# Tuning a nanobody against TadG

The target is the Flp pilus assembly protein TadG from the Terrabacteria group, possibly a single domain of it.

Target sequence: MATFIVSSDSFSGHVFASQVGVKAEDLRARTDGDGANKLTDGKAQWRTGLSGLILDEQGNVIREDQGITVAILSKVDILRNVDYKLVGTIRVTPYVTNNNRQGLSIIADSVVPVKGNEQK

Starting nanobody, numbered sequentially like the target: QVQLVESGGGLVQAGGSLRLSCAASGSSSPMAAMGWYRQAPGKQRDFLAVIFLNGFILYADSVKGRFTISRDNAKNTAYLQMNSLKVEDTAVYYCAAIDLANLDEAYWGQGTQVTVSS

Predicted complex (target, then binder):
Amino acid sequence: MATFIVSSDSFSGHVFASQVGVKAEDLRARTDGDGANKLTDGKAQWRTGLSGLILDEQGNVIREDQGITVAILSKVDILRNVDYKLVGTIRVTPYVTNNNRQGLSIIADSVVPVKGNEQK
Amino acid sequence: QVQLVESGGGLVQAGGSLRLSCAASGSSSPMAAMGWYRQAPGKQRDFLAVIFLNGFILYADSVKGRFTISRDNAKNTAYLQMNSLKVEDTAVYYCAAIDLANLDEAYWGQGTQVTVSS
Repeated sequence: MATFIVSSDSFSGHVFASQVGVKAEDLRARTDGDGANKLTDGKAQWRTGLSGLILDEQGNVIREDQGITVAILSKVDILRNVDYKLVGTIRVTPYVTNNNRQGLSIIADSVVPVKGNEQK
Repeated sequence: QVQLVESGGGLVQAGGSLRLSCAASGSSSPMAAMGWYRQAPGKQRDFLAVIFLNGFILYADSVKGRFTISRDNAKNTAYLQMNSLKVEDTAVYYCAAIDLANLDEAYWGQGTQVTVSS
């Protein structure tokens, strides 16, 4: 699958969060149709379950990007309801769902938590 | 076998505008994604913008607000409108695309020179 390498600041207007969370040890790798692990630079692509959230100037969530999935090359704990930023080289791959909608598969080196608290 | 041809480059004064075009040919399918990069002498190739077939758009922060990417799916063509140009925007601008018919390959144009004079 061909990918676009984009600048990490392309997502400066986003945070990424999960309502469920997942421990690093429980992360599951992305696989091909045959069940083999998909690799980036020889590393597995660990599913995070993070959703992309778009922020206003005050830091409030104004919408969720439904077509974005995020994986990481280095495992970390994904804490429930904590906001994350993407770190490292950002690879974006277009894909098409069965409903003929286009989604974006994002692969980052990792994610780091940010303060998820809204500003007063 | 997709071919990308960039056009619209040239010499422009700082503060001016240019519009780049990238026409994709050699496929009956639309491009799943079309994007722009640039490379100045002695520097790495920098991401600028990408537009996806579903209308999703990403910009590098360095050009956000000054550059606008768009596409015409009927012509399989992407555009980069560049406003408020600065001397540091001087570079070779490259188009890149992924064909919806073959998501395993990315294609690149040969580049078009943009020179911004003070």

Every structure and binding effect here is computed, and none is measured.

## Step 1: Position 28

Q: What does Ser28→Asp do in the nanobody's CDR1?

A: Predicted binding is about the same. Neither serine nor aspartate makes steady contact with the target, so the new charge seems to have no partner. Ser28 stays.

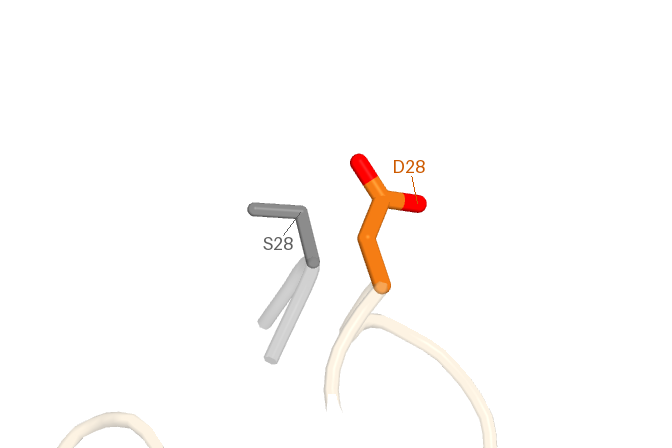
Ser28→Asp, with the old side chain gray and the new one orange; target residues are blue in these close-ups, though none is near enough here. Each close-up shows one of several predicted models, with close polar atoms joined by dashes; the description keeps to bonds found in a majority of the models.

## Step 2: Position 97

Q: How does Ala97→Ile fare in CDR3?

A: Predicted affinity hardly moves. Alanine grazes the target's Phe4, while isoleucine has no lasting contact. The pose shifts, with the binder's Ala32 and Ala33 losing contacts as its Met31, Phe47 and Phe52 gain some. Ala97 is retained.

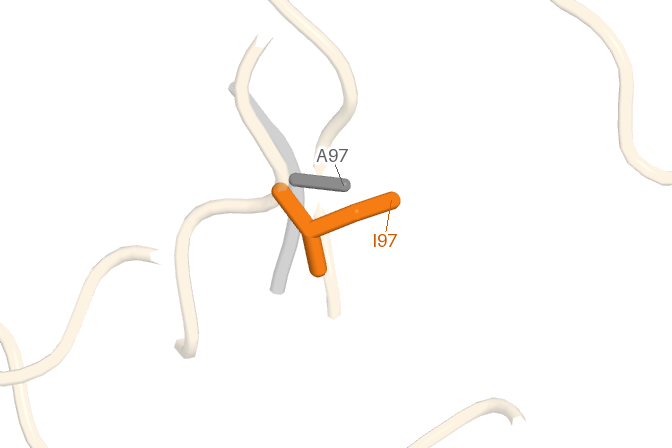
Ala97→Ile, with the old binder laid onto the new pose and no target residue close enough to draw.

## Step 3: Positions 53 and 58

Q: What happens with Leu53→Tyr + Leu58→Ile in CDR2?

A: Predicted binding is weaker. Tyr53 preserves the backbone hydrogen bond to the target's Gln102, and Ile58 extends leucine's packing from the target's Phe11 to Val6 and Val92. However, the binder's Tyr37 loses its hydrogen bond to the backbone of target Ile5. The mutations cannot be judged separately, and both are dropped.

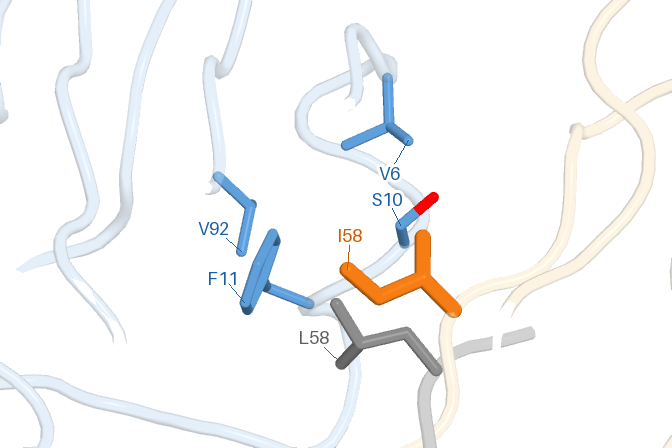
Leu58→Ile beside the target's Val6, Ser10, Phe11 and Val92.

## Step 4: Position 58

Q: And Leu58→Ser on its own?

A: Predicted affinity is lower. Serine hydrogen-bonds to the backbone of the target's Ser10 but gives up leucine's packing against the target's Phe11. The polar bond probably cannot repay that hydrophobic contact, and Leu58 remains.

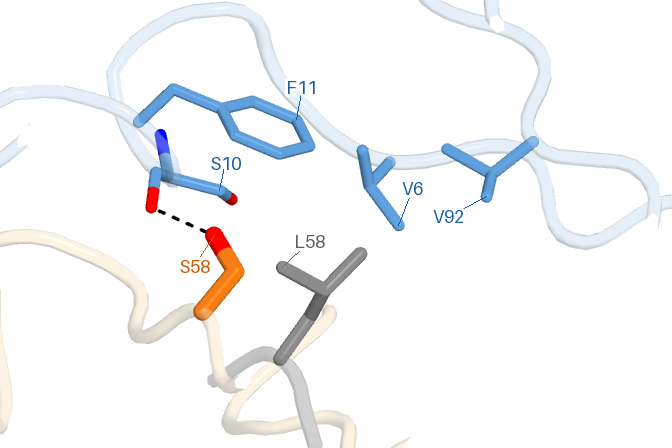
Leu58→Ser with the target's Val6, Ser10, Phe11 and Val92.

## Step 5: Position 105

Q: What comes of Glu105→Trp in CDR3?

A: The result is weaker predicted binding. Glutamate only brushes the target's Ala2, whereas tryptophan reaches the target's Phe4. The binder's Ala33 and Tyr37 lose that ring as Phe47 and Phe52 pick it up, suggesting that the newcomer disturbs an existing fit. Glu105 stays.

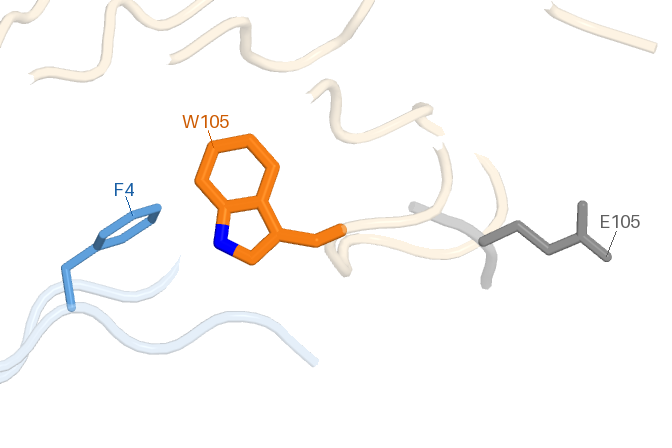
Glu105→Trp near the target's Phe4, with the old binder laid onto the new pose.

## Step 6: Positions 30 and 32

Q: How does CDR1 respond to Pro30→Glu + Ala32→Leu?

A: Predicted affinity is essentially unchanged. Position 30 stays clear of the target. Leu32 spreads from the target's Pro94 onto Val96 and Gln102, but loses alanine's backbone hydrogen bond to Gln102, as does the binder's Leu53. The gains and losses may cancel, and neither mutation is kept.

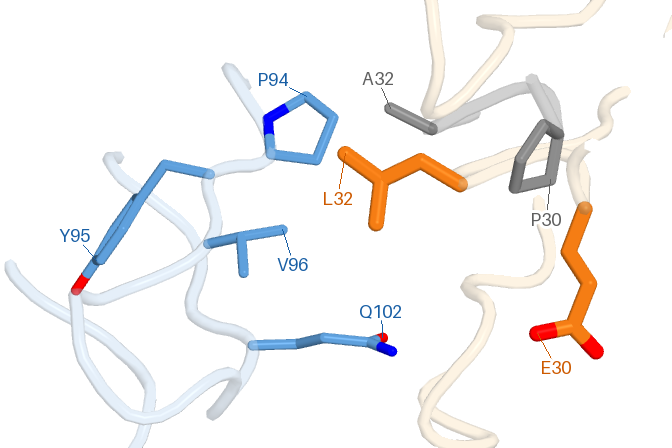
Pro30→Glu + Ala32→Leu, with the target's Pro94, Tyr95, Val96 and Gln102.

## Step 7: Position 35

Q: What is the effect of Gly35→Met in CDR1?

A: Binding is predicted to be weaker. Methionine rests against the target's Phe4, which glycine hardly reaches, but the binder's Tyr37 loses its contacts with target Phe4 and Ile5. Glycine may leave room that the ring needs, and it stays.

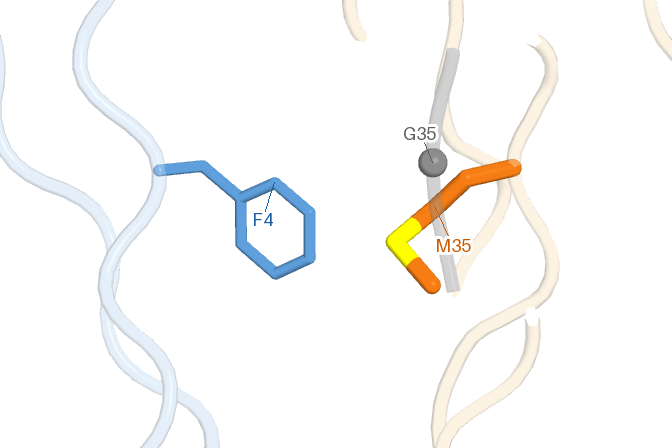
Gly35→Met next to the target's Phe4.

## Step 8: Positions 33 and 35

Q: What about Ala33→Tyr + Gly35→Ile, both in CDR1?

A: Predicted affinity is far lower. No reliable pose emerges, so the new contacts are unknown. Both original residues lie beside the target's Phe4, making crowding a plausible cause, though neither mutation can be singled out. The starting nanobody is still the best design so far.

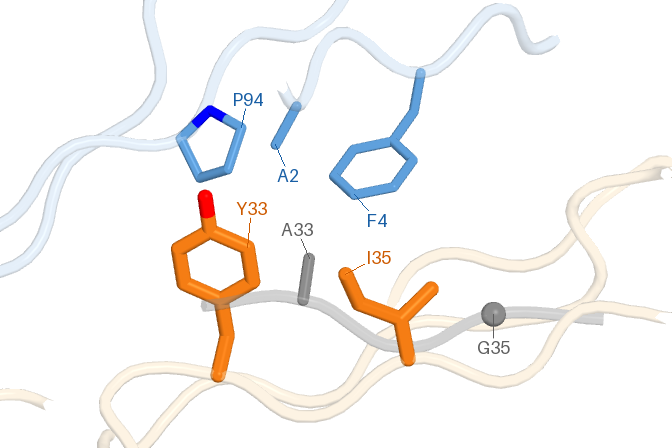
Ala33→Tyr + Gly35→Ile, with the target's Ala2, Phe4 and Pro94.

## Step 9: Position 104

Q: What does Asp104→Trp do in CDR3?

A: Predicted binding is stronger. Aspartate hydrogen-bonds to the backbone of the target's Met1, and tryptophan packs against that residue instead. A broad ring suits methionine, which may explain the gain. This becomes the best design so far.

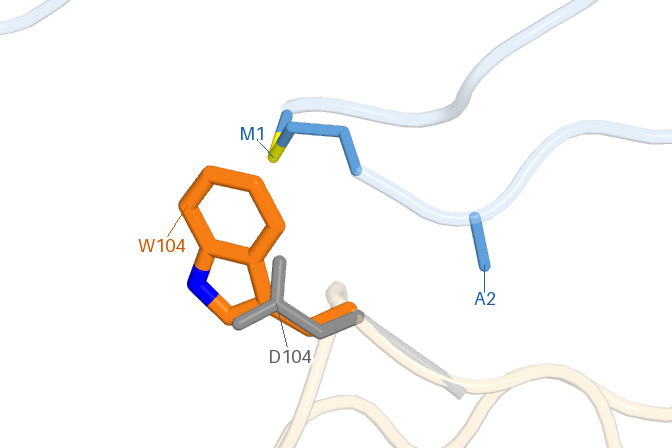
Asp104→Trp beside the target's Met1 and Ala2.

## Step 10: Position 59

Q: With Trp104 in place, how does Tyr59→Asn fare in CDR2?

A: There is little change in predicted affinity. Both residues only skim the target's Asp9 and Ser10, so this side chain appears to contribute little. Tyr59 is retained.

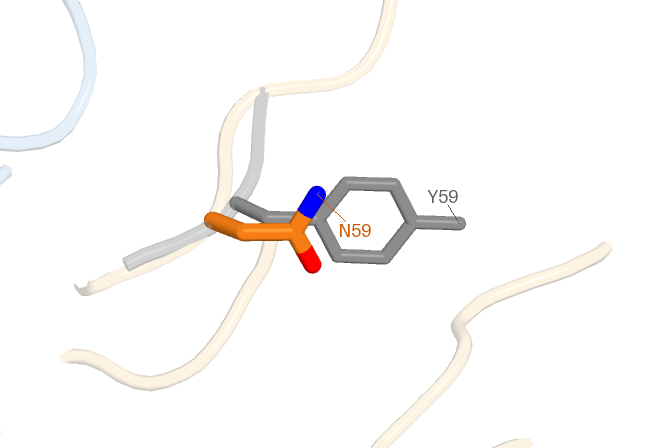
Tyr59→Asn, with no target residue near enough to draw.

## Step 11: Position 53

Q: What follows from Leu53→Pro in CDR2?

A: Predicted binding comes out weaker. Proline lies against the target's Gln102, but leucine's backbone hydrogen bond to it disappears, along with those from the binder's Ala32 and Asn54. Proline has no backbone NH to donate and restricts the loop, either of which could matter. Leu53 stays.

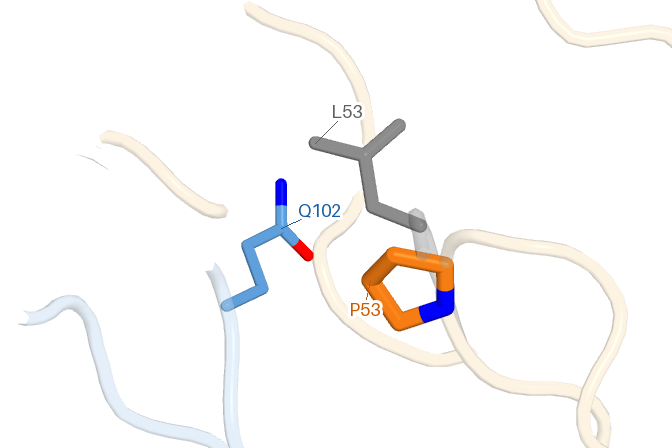
Leu53→Pro at the target's Gln102.

## Step 12: Position 56

Q: How does Phe56→Leu play out in CDR2?

A: Predicted affinity is higher. Phenylalanine at this point touches the target's Asp65 and Leu104, while leucine keeps only Leu104. Holding the hydrophobic contact without pressing on a charged residue may be the advantage, even though the binder's Phe52 loses target Pro94. Leu56 joins Trp104 in the best design so far.

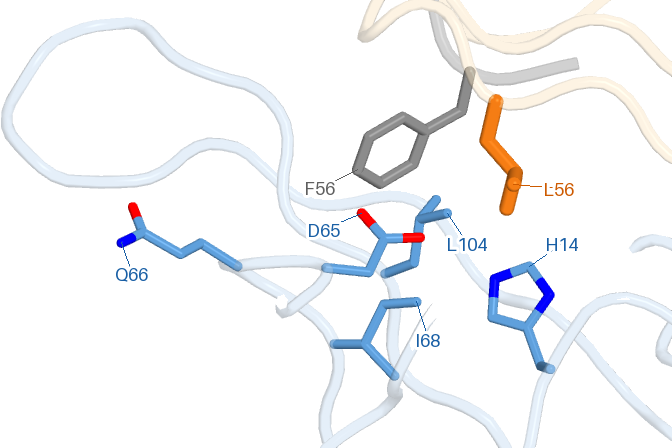
Phe56→Leu among the target's His14, Asp65, Gln66, Ile68 and Leu104.

## Step 13: Position 104

Q: Alongside Leu56, what does the reversal Trp104→Asp do?

A: It gives weaker predicted binding. Packing on the target's Met1 reverts to a hydrogen bond with its backbone, and the binder's Tyr59 regains a backbone bond to target Ser10. As in step 9, covering the methionine seems worth more, so Trp104 stays.

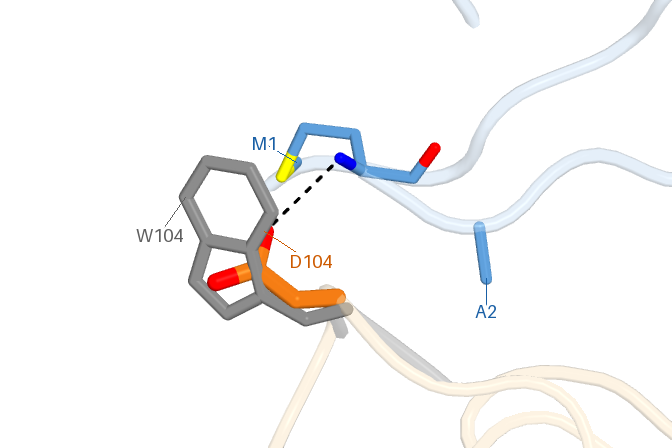
Trp104→Asp with the target's Met1 and Ala2.

## Step 14: Position 53

Q: What does Leu53→Asn change?

A: Predicted affinity stays roughly level. Asparagine replaces leucine's backbone bond to the target's Gln102 with a side-chain hydrogen bond and some packing. The binder's Asn54 lets go of Gln102, while its Phe52 and Leu103 gain target Pro94. It looks like an even trade and is not adopted.

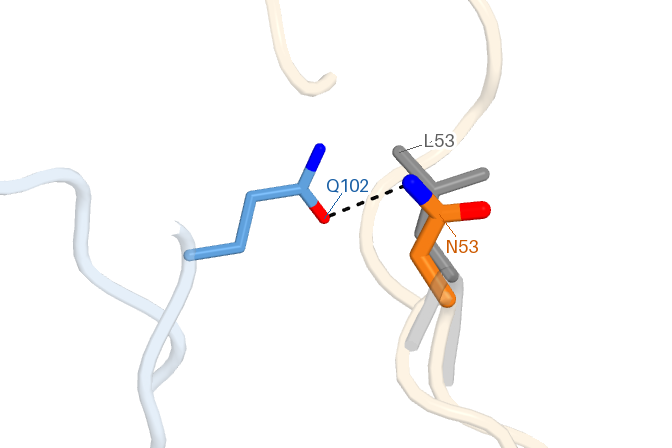
Leu53→Asn beside the target's Gln102.

## Step 15: Position 53

Q: And Leu53→Arg?

A: Predicted binding is much weaker. Arginine loses leucine's hydrogen bond and scarcely reaches the target's Gln102. The binder's Asn54 also leaves Gln102, and its framework Asp61 loses a backbone bond to target Asp9. The long, charged side chain probably fits poorly here, and Leu53 remains.

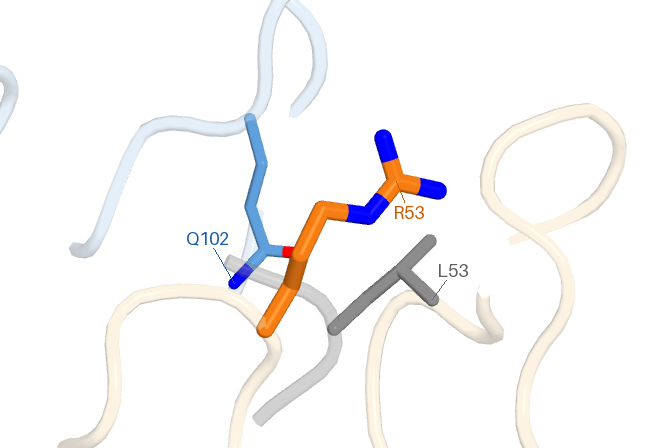
Leu53→Arg near the target's Gln102.

## Step 16: Positions 52 and 59

Q: What happens with Phe52→Gly + Tyr59→Phe in CDR2?

A: Predicted affinity is far lower, and the complex cannot be placed with confidence. Phe52 normally covers the target's Val92 and Leu104, whereas Tyr59 only grazes the target. Losing the ring at 52 is a plausible cause, but this pair does not isolate it. Both mutations are discarded.

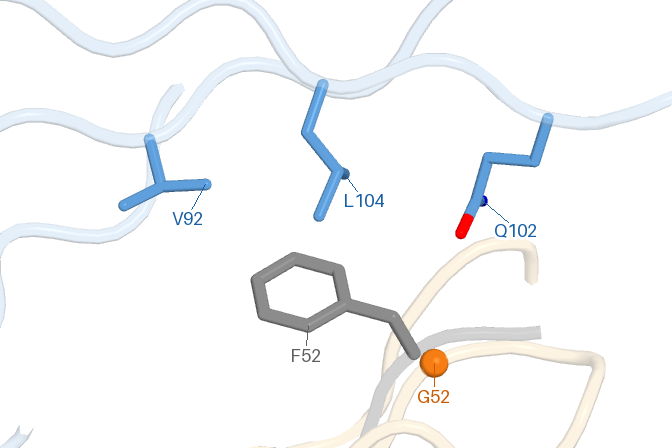
Phe52→Gly, laid onto the earlier design's pose, with the target's Val92, Gln102 and Leu104.

## Step 17: Position 56

Q: How does Leu56→Gly fare?

A: Predicted binding is far weaker. Glycine has no side chain to meet the target's Leu104, and the binder's Tyr37 also loses target Phe4. Read with step 12, this suggests that a medium-sized hydrophobic residue fits best. Leu56 stays.

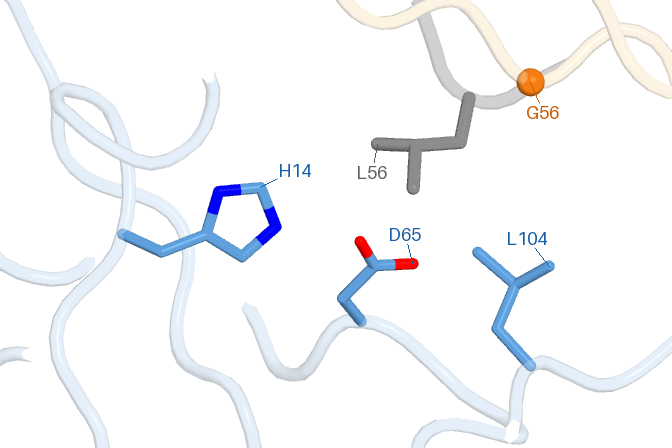
Leu56→Gly with the target's His14, Asp65 and Leu104.

## Step 18: Position 52

Q: What does Phe52→Val do?

A: Affinity is predicted to be lower. Valine loses the target's Val92 and only just reaches its Leu104, and the binder's Ala32 and Leu53 lose their backbone bonds to target Gln102. Valine seems too short to span this patch, so Phe52 is kept.

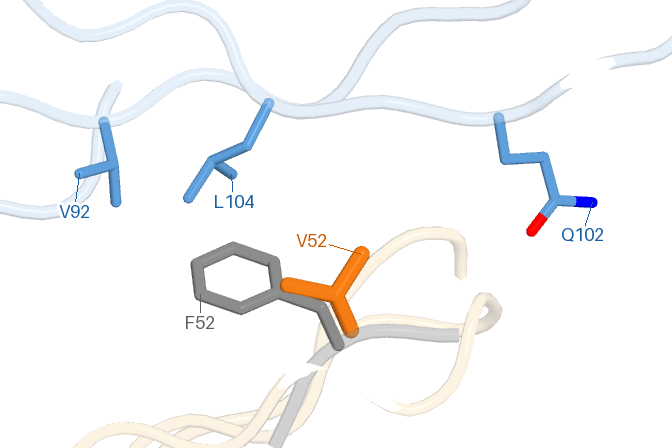
Phe52→Val facing the target's Val92, Gln102 and Leu104.

## Step 19: Positions 53 and 104

Q: What comes of Leu53→Ser + Trp104→Asp?

A: Predicted binding is stronger, and both mutations are kept. Ser53 swaps leucine's backbone bond to the target's Gln102 for a side-chain one, and Asp104 trades packing on target Met1 for a bond to its backbone. The binder's Ala32 and Asn54 release Gln102, while Leu100 gains it and Phe52 and Leu103 gain target Pro94.

Since Trp104→Asp alone lowers predicted affinity in step 13, the gain points to Ser53, whose small size may let the loops settle. Ser53 with Trp104 is untested.

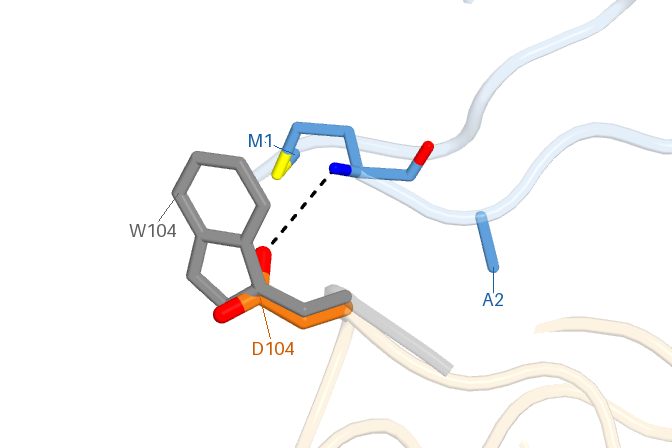
Trp104→Asp next to the target's Met1 and Ala2.

## What the predictions favor

The best design overall differs from the start by Leu53→Ser + Phe56→Leu. Its predicted binding is far stronger, and its interface is modelled with confidence.

Final nanobody: QVQLVESGGGLVQAGGSLRLSCAASGSSSPMAAMGWYRQAPGKQRDFLAVIFSNGLILYADSVKGRFTISRDNAKNTAYLQMNSLKVEDTAVYYCAAIDLANLDEAYWGQGTQVTVSS

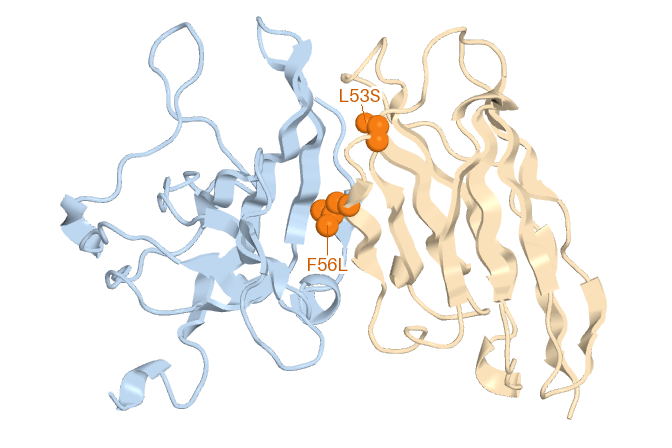
The final complex, with the target pale blue, the binder pale orange and the side chains that differ from the start as orange spheres.

The target's Phe4 sits among the binder's Ala33, Tyr37, Val50, Ala96 and Ile98. The predictions favor leaving it room, with small residues at binder positions 33 and 35 and no tryptophan at 105.

CDR2 does best with Phe52 across the target's Val92, Pro94 and Leu104, Leu56 against target Leu104, and Leu58 against target Phe11. Cutting these hydrophobic side chains down further weakens predicted binding. Facing the target's Gln102, binder position 53 favors a small hydrogen-bonding serine, with proline and especially arginine to be avoided.

At the target's N-terminus, the binder's Leu103 pairs backbones with Ala2 and packs on Met1. Tryptophan at binder position 104 is favored over aspartate when 53 is leucine, although the best design carries aspartate. Throughout, added contacts alone are a poor guide to predicted affinity, because they often come at the cost of existing ones.